Substitutions at the interface between a nanobody and a universal stress protein

The surface covered by the nanobody lay on a universal stress protein from Aeromonadaceae. It comprised one face of a long helix and the neighbouring loops, where aliphatic and aromatic side chains sat among charged and polar ones. All structures and effects on binding were computed from predictions of the interface, not measured.

Target sequence: MFKEILLPLDFEHQDLYAQVVESALRLCHPEGRIHLLYVNPSRVHHAAAPFYSEELLKKQDQAIRDRLEEFMQHHIPAEHRGRLETRHGVVYDTILARAKKLAVNLIIMPASRPGAETYLLGSNSSKVVRHADCAVLVVR

Starting nanobody: QLQLVESGGGLVQAGGSMRLSCAASRNIAADVIGWHRQAPGKQRELVAKIFLLKTEYADSVKGRFTISRDNTKNTVYLQMNSLKVEDTAVYYCAATEIFSGPKYWGQGTQVTVSS

Here is the predicted structure of the unmutated complex.
């Protein structure tokens, strides 16, 4: 049973989030907390700035937070709700940094779909598994 | 709790251009927005989608169609150039919430390309 669980959410694995939530709730200590994190990589690439108004970026940030709040309310029981965080940055690096800061003892992430070709590098789950100081559960 | 309304369809000659609009009833900047089409007797297929700063296109429309969004509105566009008779279909706007939310569909708009 884990007291501090981190769920990094992304778009590319939306089909697996029911399973991710189910795993988190089954493994969560009765007094445990489940933290939600979304890392937005879009602002890391400032080279696209001429095509994005500050208003668009603010609108995206607000929409992401609203969706993350709805996810928390719909899927995580009130007694297990931890932090709800959005960050801008390199996805795997930010996940690792927040896991340390929150002193989480479990990160739960979806796996790639069966048949996806991820060879040596490239997937955030692979890098998180390699570098995390805590348990990582990869949900298939 | 999301309504999507497509507009801009109609009759156009092959080689022509047309722009479809999808107006949303709320902020969709973090949603996955897609244009789909269904030709008579065929299955509905994805044409183009946009999420944050990423776009994707079906092979059959690459280089001819462009999906975009209005920075000041809750609206997504499909610019269709070099139209072919094969592009004749009902075009649907669809939205999916970023974190496993429900999928929403518009009612569709007819695009007819005549030779």
């Amino acid at each position: 049973m884990f007291k501090e669980i981190l769920l990094p959410l992304d778009f590319e694995h939306q089909d697996l989030y029911a399973q991710v939530v189910e795993s988190a709730l089954r493994l969560c200590h009765p007094e445990g907390r489940i933290h939600l994190l979304y890392v937005n990589p879009s602002r890391v690439h400032h080279a696209a700035a001429p095509f994005y108004s500050e208003e668009l970026l603010k609108k995206q940030d607000q929409a992401i937070r609203d969706r993350l709040e709805e996810f928390m309310q719909h899927h995580i029981p009130a007694e297990h709700r931890g932090r709800l965080e959005t960050r801008h940055g390199v996805v795997y690096d930010t996940i690792l940094a927040r896991a340390k800061k929150l002193a989480v003892n479990l990160i739960i992430m979806p796996a790639s779909r069966p048949g996806a070709e991820t060879y040596l590098l490239g997937s955030n789950s692979s890098k998180v598994v390699r570098h995390a100081d805590c348990a990582v559960l990869v949900v298939r | 709790q999301l309504q999507l309304v497509e507009s801009g369809g109609g009759l156009v000659q092959a080689g022509g251009s047309m722009r479809l609009s999808c107006a949303a009833s709320r902020n969709i900047a973090a949603d996955v927005i897609g244009w789909h089409r269904q030709a008579p007797g065929k299955q509905r297929e994805l044409v183009a989608k946009i999420f944050l700063l990423k776009t994707e296109y079906a092979d059959s429309v690459k280089g001819r169609f462009t999906i975009s969004r209005d920075n000041t509105k809750n609206t997504v566009y499909l610019q269709m150039n070099s139209l072919k008779v094969e592009d004749t279909a009902v075009y649907y706007c669809a939205a999916t919430e970023i974190f496993s939310g429900p999928k929403y569909w518009g009612q569709g708009t007819q695009v007819t390309v005549s030779s």

Residues are numbered sequentially along each chain, not by an antibody scheme. Every substitution lay in the nanobody's binding loops, CDR1 to CDR3.

Trial 1 made A29M, A30K and V32M in CDR1, where A29 touched target Q60, A30 target A63 and I64, and V32 target F11. Together they shifted predicted binding unfavorably and were dropped. No reliable pose emerged, though three longer side chains may have crowded a closely fitting loop.

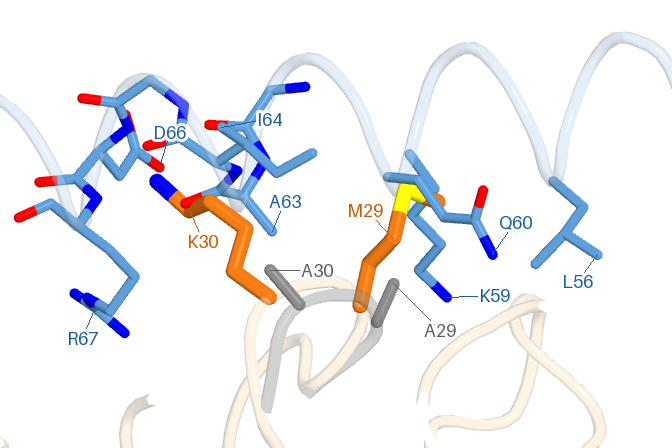
A30K and A29M laid onto the earlier pose near target Q60, A63 and I64, with old side chains gray, new ones orange and target residues blue. Here and below, any dashes link polar atoms that lie close in one sampled model; some don't hold up in repeat predictions, and the text doesn't count them.

Trial 2 combined A29V, L53P and T96Q. A29 met target Q60, L53 in CDR2 lay against target S42 and Y52, and T96 in CDR3 grazed target Q14. With these made, predicted binding improved greatly, and all three were kept. V29 added target K59, P53 moved to target P41, and Q96 hydrogen-bonded to target Q14. Binder L52 also gained a backbone hydrogen bond to target Q60. Proline may have stiffened CDR2 while glutamine supplied reach, but neither was tested alone.

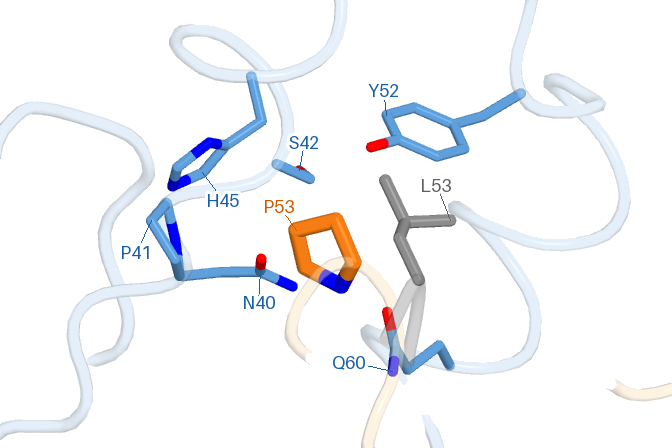
L53P near target P41, S42 and Y52.

Trial 3 applied P53S and Q96T, replacing the proline against target P41 and the glutamine bonded to target Q14. The pair was expected to weaken binding greatly and was discarded. S53 found no lasting partner, T96 only brushed target Q14, and binder L52 lost its backbone bond to target Q60, consistent with a looser CDR2.

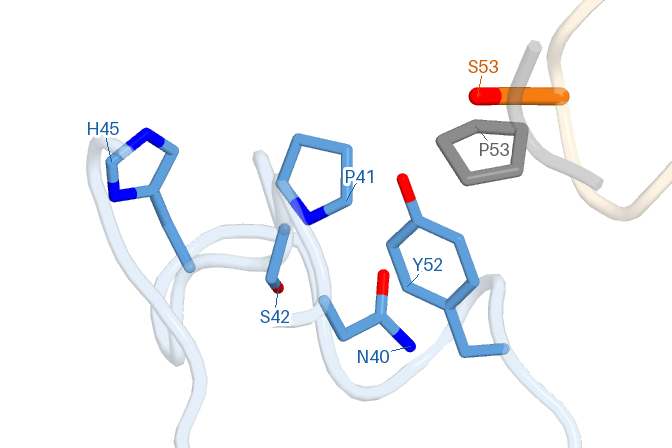
P53S near target P41, S42 and Y52.

Trial 4 introduced K54G and F99Y. K54 in CDR2 touched target F11 and formed a salt bridge with target E12, while F99 in CDR3 sat among target L9, Y38, I64, R67, L68 and F71. As modelled, this binder bound far worse and was set aside. Its placement was uncertain, but a hydroxyl may be costly in that largely nonpolar pocket, and glycine may have loosened CDR2.

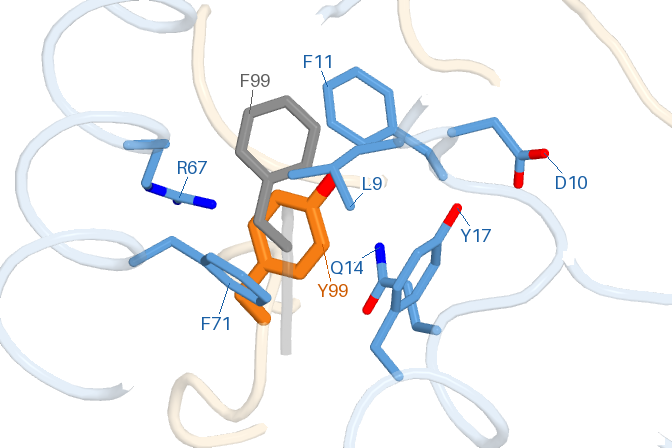
F99Y among target L9, Y17, R67 and F71.

Trial 5 changed CDR2 through L52V, P53T and K54R, whose original residues met target L56 and Q60, P41, and F11 and E12, respectively. Predicted binding was impaired, so the trial 2 design stood. V52 touched target Q60, T53 touched target Y52, and R54 formed salt bridges with target D10 and E12. Binder positions 52 and 99 lost their backbone hydrogen bonds, however, which perhaps outweighed the added charge pairing.

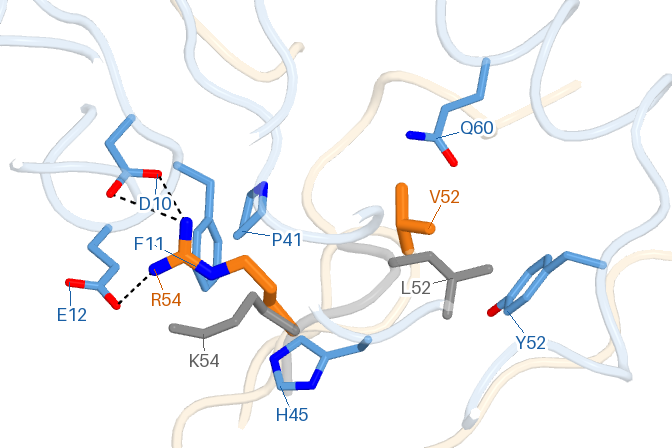
K54R and L52V near target D10, E12 and Q60.

Trial 6 tested V29K, D31Q and L52V. V29 rested on target K59 and Q60, D31 skirted target R67, and L52 met target L56 and Q60. The set shifted computed binding very unfavorably and was rejected. No dependable pose resulted, although a lysine beside target K59 could have been repelled.

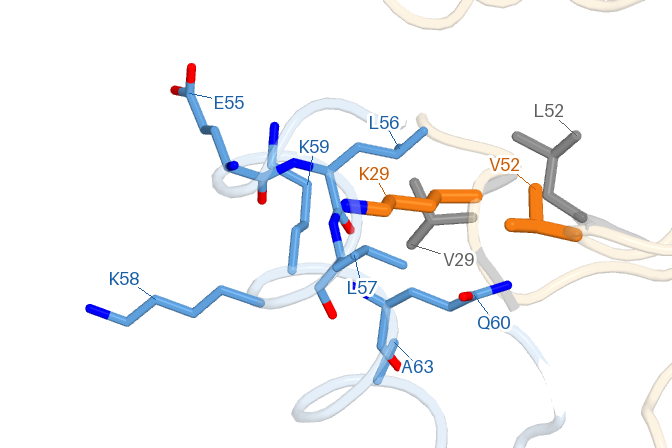
L52V and V29K laid onto the earlier pose near target L56, K59 and Q60.

Trial 7 paired L52R, at the leucine against target L56, with I98T, at a CDR3 residue touching target F11, Y38 and R67. Had these been adopted, predicted binding would have been severely compromised. The complex could not be placed with confidence. Both substitutions made a hydrophobic contact residue more polar, which probably suited these sites poorly.

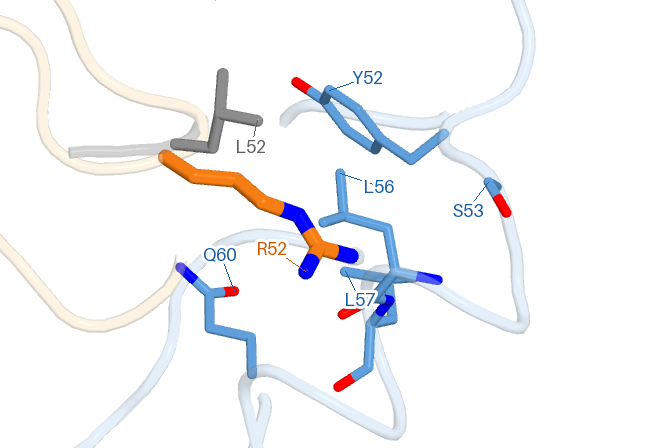
L52R laid onto the earlier pose near target Y52, L56 and L57.

Trial 8 made N27L and V32L in CDR1, where N27 had no regular partner and V32 touched target F11. The pair was expected to improve binding and entered the best design so far. L27 still lacked a stable contact and L32 still met target F11, but binder V29 and framework R69 gained target L56, and binder A30 regained target I64. The benefit may therefore have come indirectly, from closer seating against the helix.

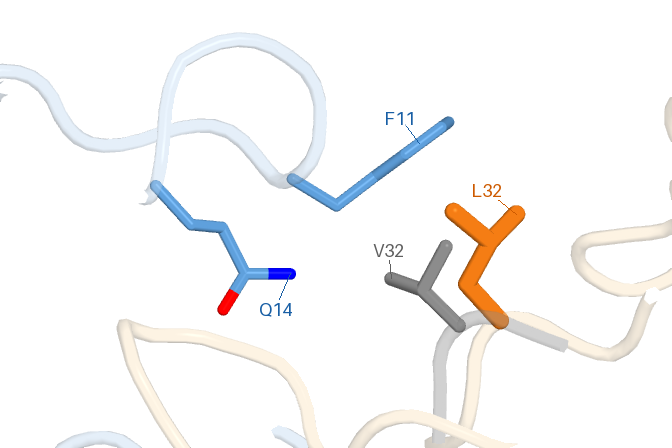
V32L beside target F11 and Q14.

Trial 9 combined R26D and A30Q. R26 lay near the similarly charged target R67, and A30 rested against target A63 and I64. With both in place, the binder was predicted to bind far worse, and neither was kept. No pose was trustworthy, but any relief of repulsion may have been outweighed by glutamine's bulk against the helix.

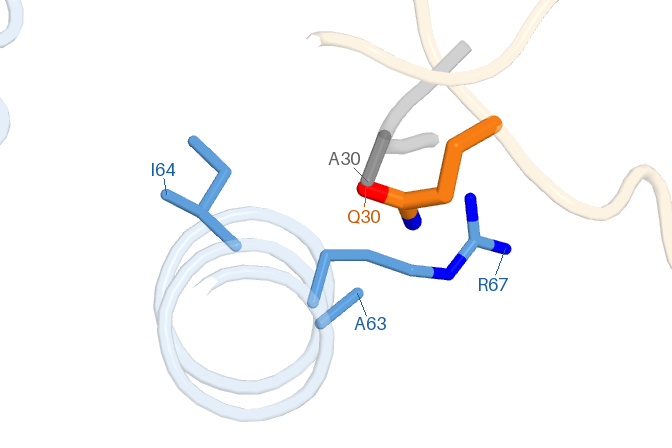
A30Q laid onto the earlier pose near target A63, I64 and R67.

Trial 10 introduced V29T and P53R. V29 touched target L56 and Q60, and P53 now lay against target S42, A48 and Y52. Modelled binding was greatly impaired, and the pair was dropped. T29 retained only target Q60, R53 made glancing contacts, and binder positions 29 and 52 lost their backbone bonds to that glutamine. Polar replacements apparently unsettled both loops.

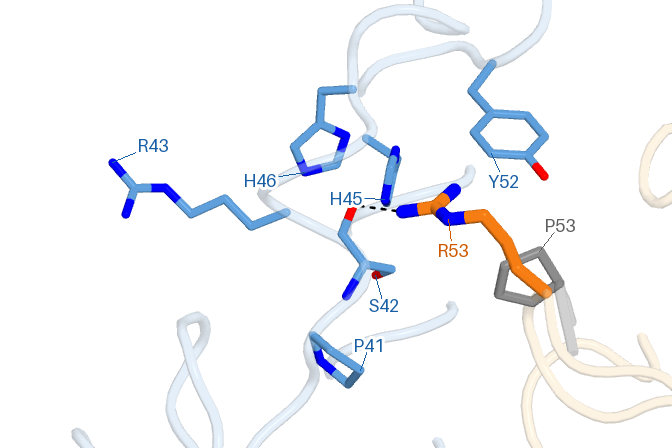
P53R near target S42, H46 and Y52, with the old binder laid onto the new pose.

Trial 11 restored two starting residues through P53L and Q96T. P53 met target S42, A48 and Y52, while Q96 by now only brushed target Q14. The reversions shifted predicted binding unfavorably and were not retained. L53 scarcely reached target S42, T96 stayed marginal, and binder L52 lost target Y52 and L56. These losses suggested, without proving, that the proline mattered more.

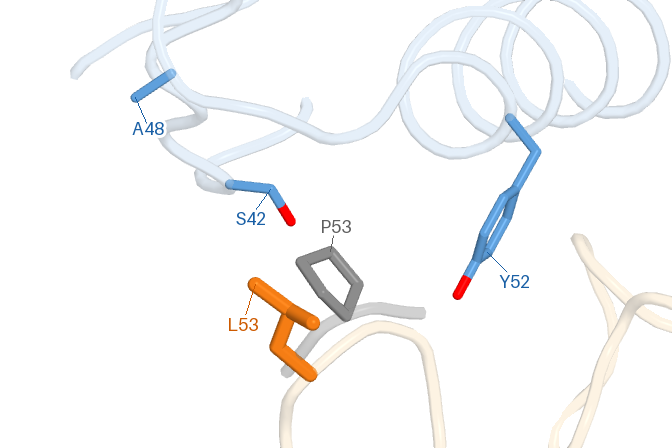
P53L near target S42, A48 and Y52.

Trial 12 applied L52Y, F99Y and G101Q. L52 nestled against target Y52, L56 and L57, F99 occupied its pocket, and G101 grazed target Q14. With these made, computed binding was severely compromised, leaving the trial 8 design in place. The tyrosine at binder position 52 kept only the backbone bond to target Q60, and Q101 had no consistent partner. Y99 hydrogen-bonded to the backbone of target D10 but left target Y38, I64, R67 and L68, suggesting that satisfying the hydroxyl displaced the ring.

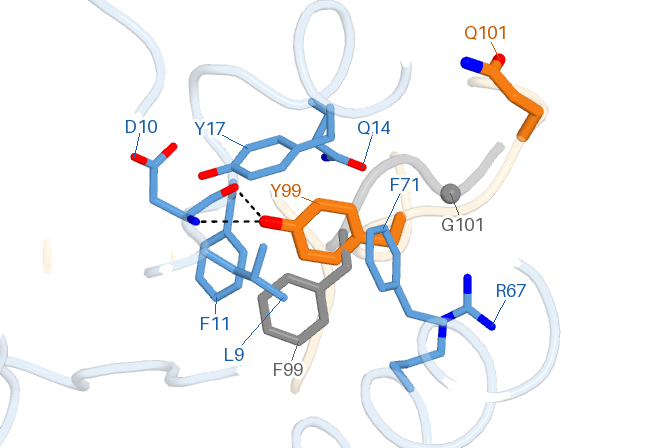
F99Y and G101Q near target D10, Q14, Y17 and F71.

Trial 13 tested K54V and S100G. K54 no longer had a persistent contact, and S100 in CDR3 hydrogen-bonded with target Q14. The pair was expected to improve binding and was carried forward. V54 settled against target F11, and G100 kept a backbone bond to target Q14. A compact nonpolar side chain plausibly suited the aromatic ring, and glycine may have eased the turn after binder F99, though their shares were not separated.

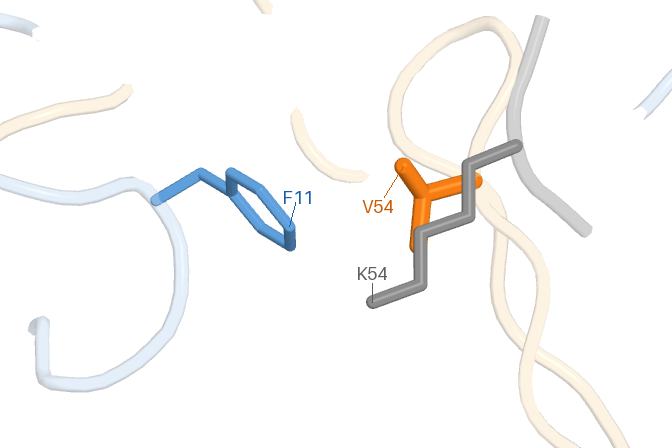
K54V beside target F11.

Trial 14 made A30P, L52G and G100R. A30 touched target A63 and I64, L52 met target Y52, L56 and L57, and G100 bonded to target Q14. This binder was predicted to bind much worse and was discarded. Its pose was unresolved, but proline could have distorted CDR1, and glycine removed a well-seated hydrophobic side chain.

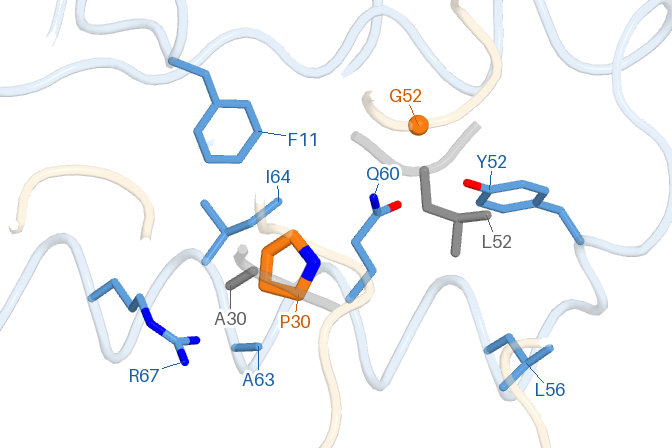
A30P and L52G near target Y52, L56, A63 and I64.

Trial 15 paired E56Y, at a CDR2 glutamate near the like-charged target E12, with G100R, at the glycine bonded to target Q14. Predicted binding was greatly impaired, and both were rejected. Y56 found no lasting contact. R100 formed a salt bridge with target E70, but lost the backbone bond and pressed against the positive target R67. Binder A30 and I98 also lost target I64, so new charge pairs perhaps came at the expense of nonpolar packing.

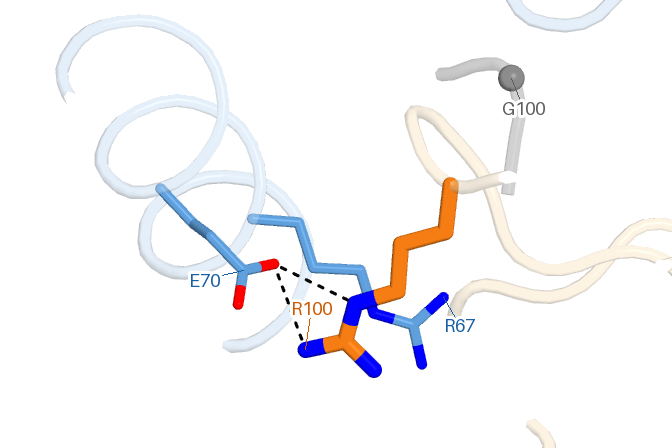
G100R near target R67 and E70, with the old binder laid onto the new pose.

Trial 16 combined L32V and G100Y, where L32 lightly touched target F11 and G100 bonded to target Q14. Placed in the best design so far, they shifted modelled binding unfavorably and were dropped. V32 met target F11, and Y100 reached target F71 and H74, hydrogen-bonding to the latter. These added contacts did not explain the decline, although losing glycine's flexibility and backbone bond might.

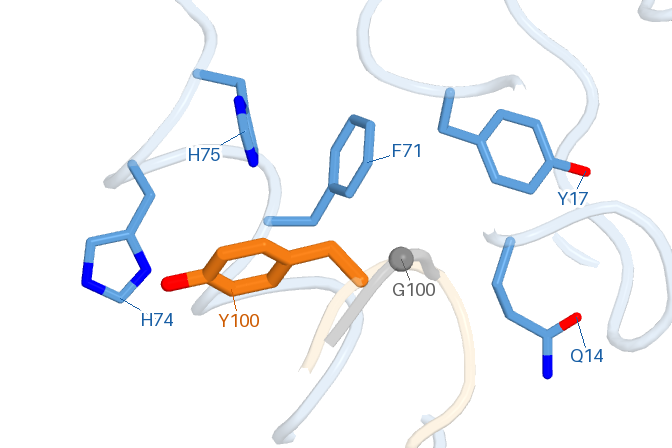
G100Y near target Q14, F71 and H74.

Trial 17 introduced A30M, V54F and E56D. A30 lay against target A63 and I64, V54 against target F11, and E56 near target E12. Had these been adopted, predicted binding would have fallen sharply. No credible pose was found. Methionine and phenylalanine may have been too large, while aspartate left the negative charge in place.

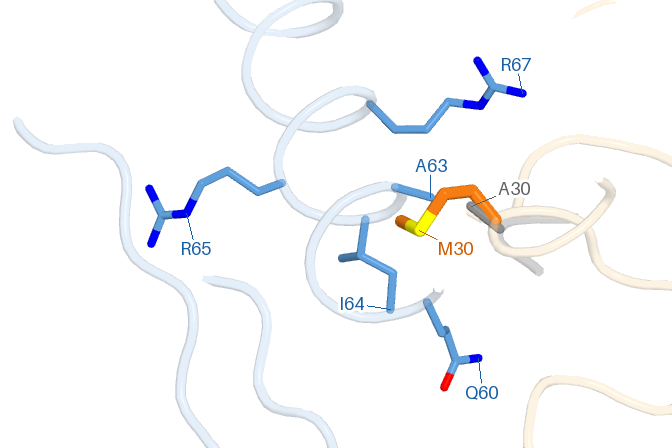
A30M laid onto the earlier pose near target A63, I64 and R67.

The best design overall came from trial 13 and carried N27L, A29V, V32L, L53P, K54V, T96Q and S100G. Its interface was confidently modelled, and its predicted binding was far better than that of the starting nanobody.

Final nanobody: QLQLVESGGGLVQAGGSMRLSCAASRLIVADLIGWHRQAPGKQRELVAKIFLPVTEYADSVKGRFTISRDNTKNTVYLQMNSLKVEDTAVYYCAAQEIFGGPKYWGQGTQVTVSS

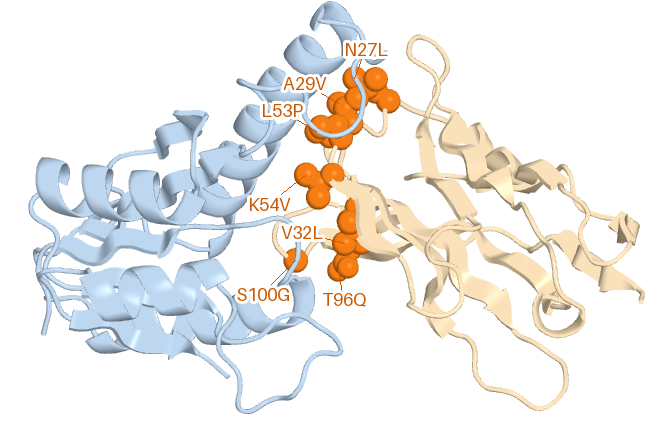
The whole final complex, with the target pale blue, the binder pale orange and side chains that differ from the start as orange spheres.

Because substitutions always came in groups, the preferences of single positions remain inferences. Along the target helix, the predictions favored compact nonpolar binder residues: valine at 29 and leucine at 52, both touching target L56 and making backbone bonds with target Q60, and alanine at 30 against target A63 and I64. Every variant that replaced this alanine lacked a reliable pose. In CDR2 they favored proline at 53 beside target S42 and Y52, and valine at 54 against target F11, while the leucines at 27 and 32 in CDR1 seemed to help indirectly.

In CDR3 the predictions favored isoleucine at 98 against target F11 and I64, phenylalanine at 99 in the pocket lined by target L9, Y38, L68 and F71, and glutamine at 96 and glycine at 100 beside target Q14. They disfavored bulk at binder positions 30 and 100, a hydroxyl on the ring at 99, and polar or charged replacements at 29, 52, 53 and 98. Close nonpolar fit with intact backbone hydrogen bonds fared better than added salt bridges.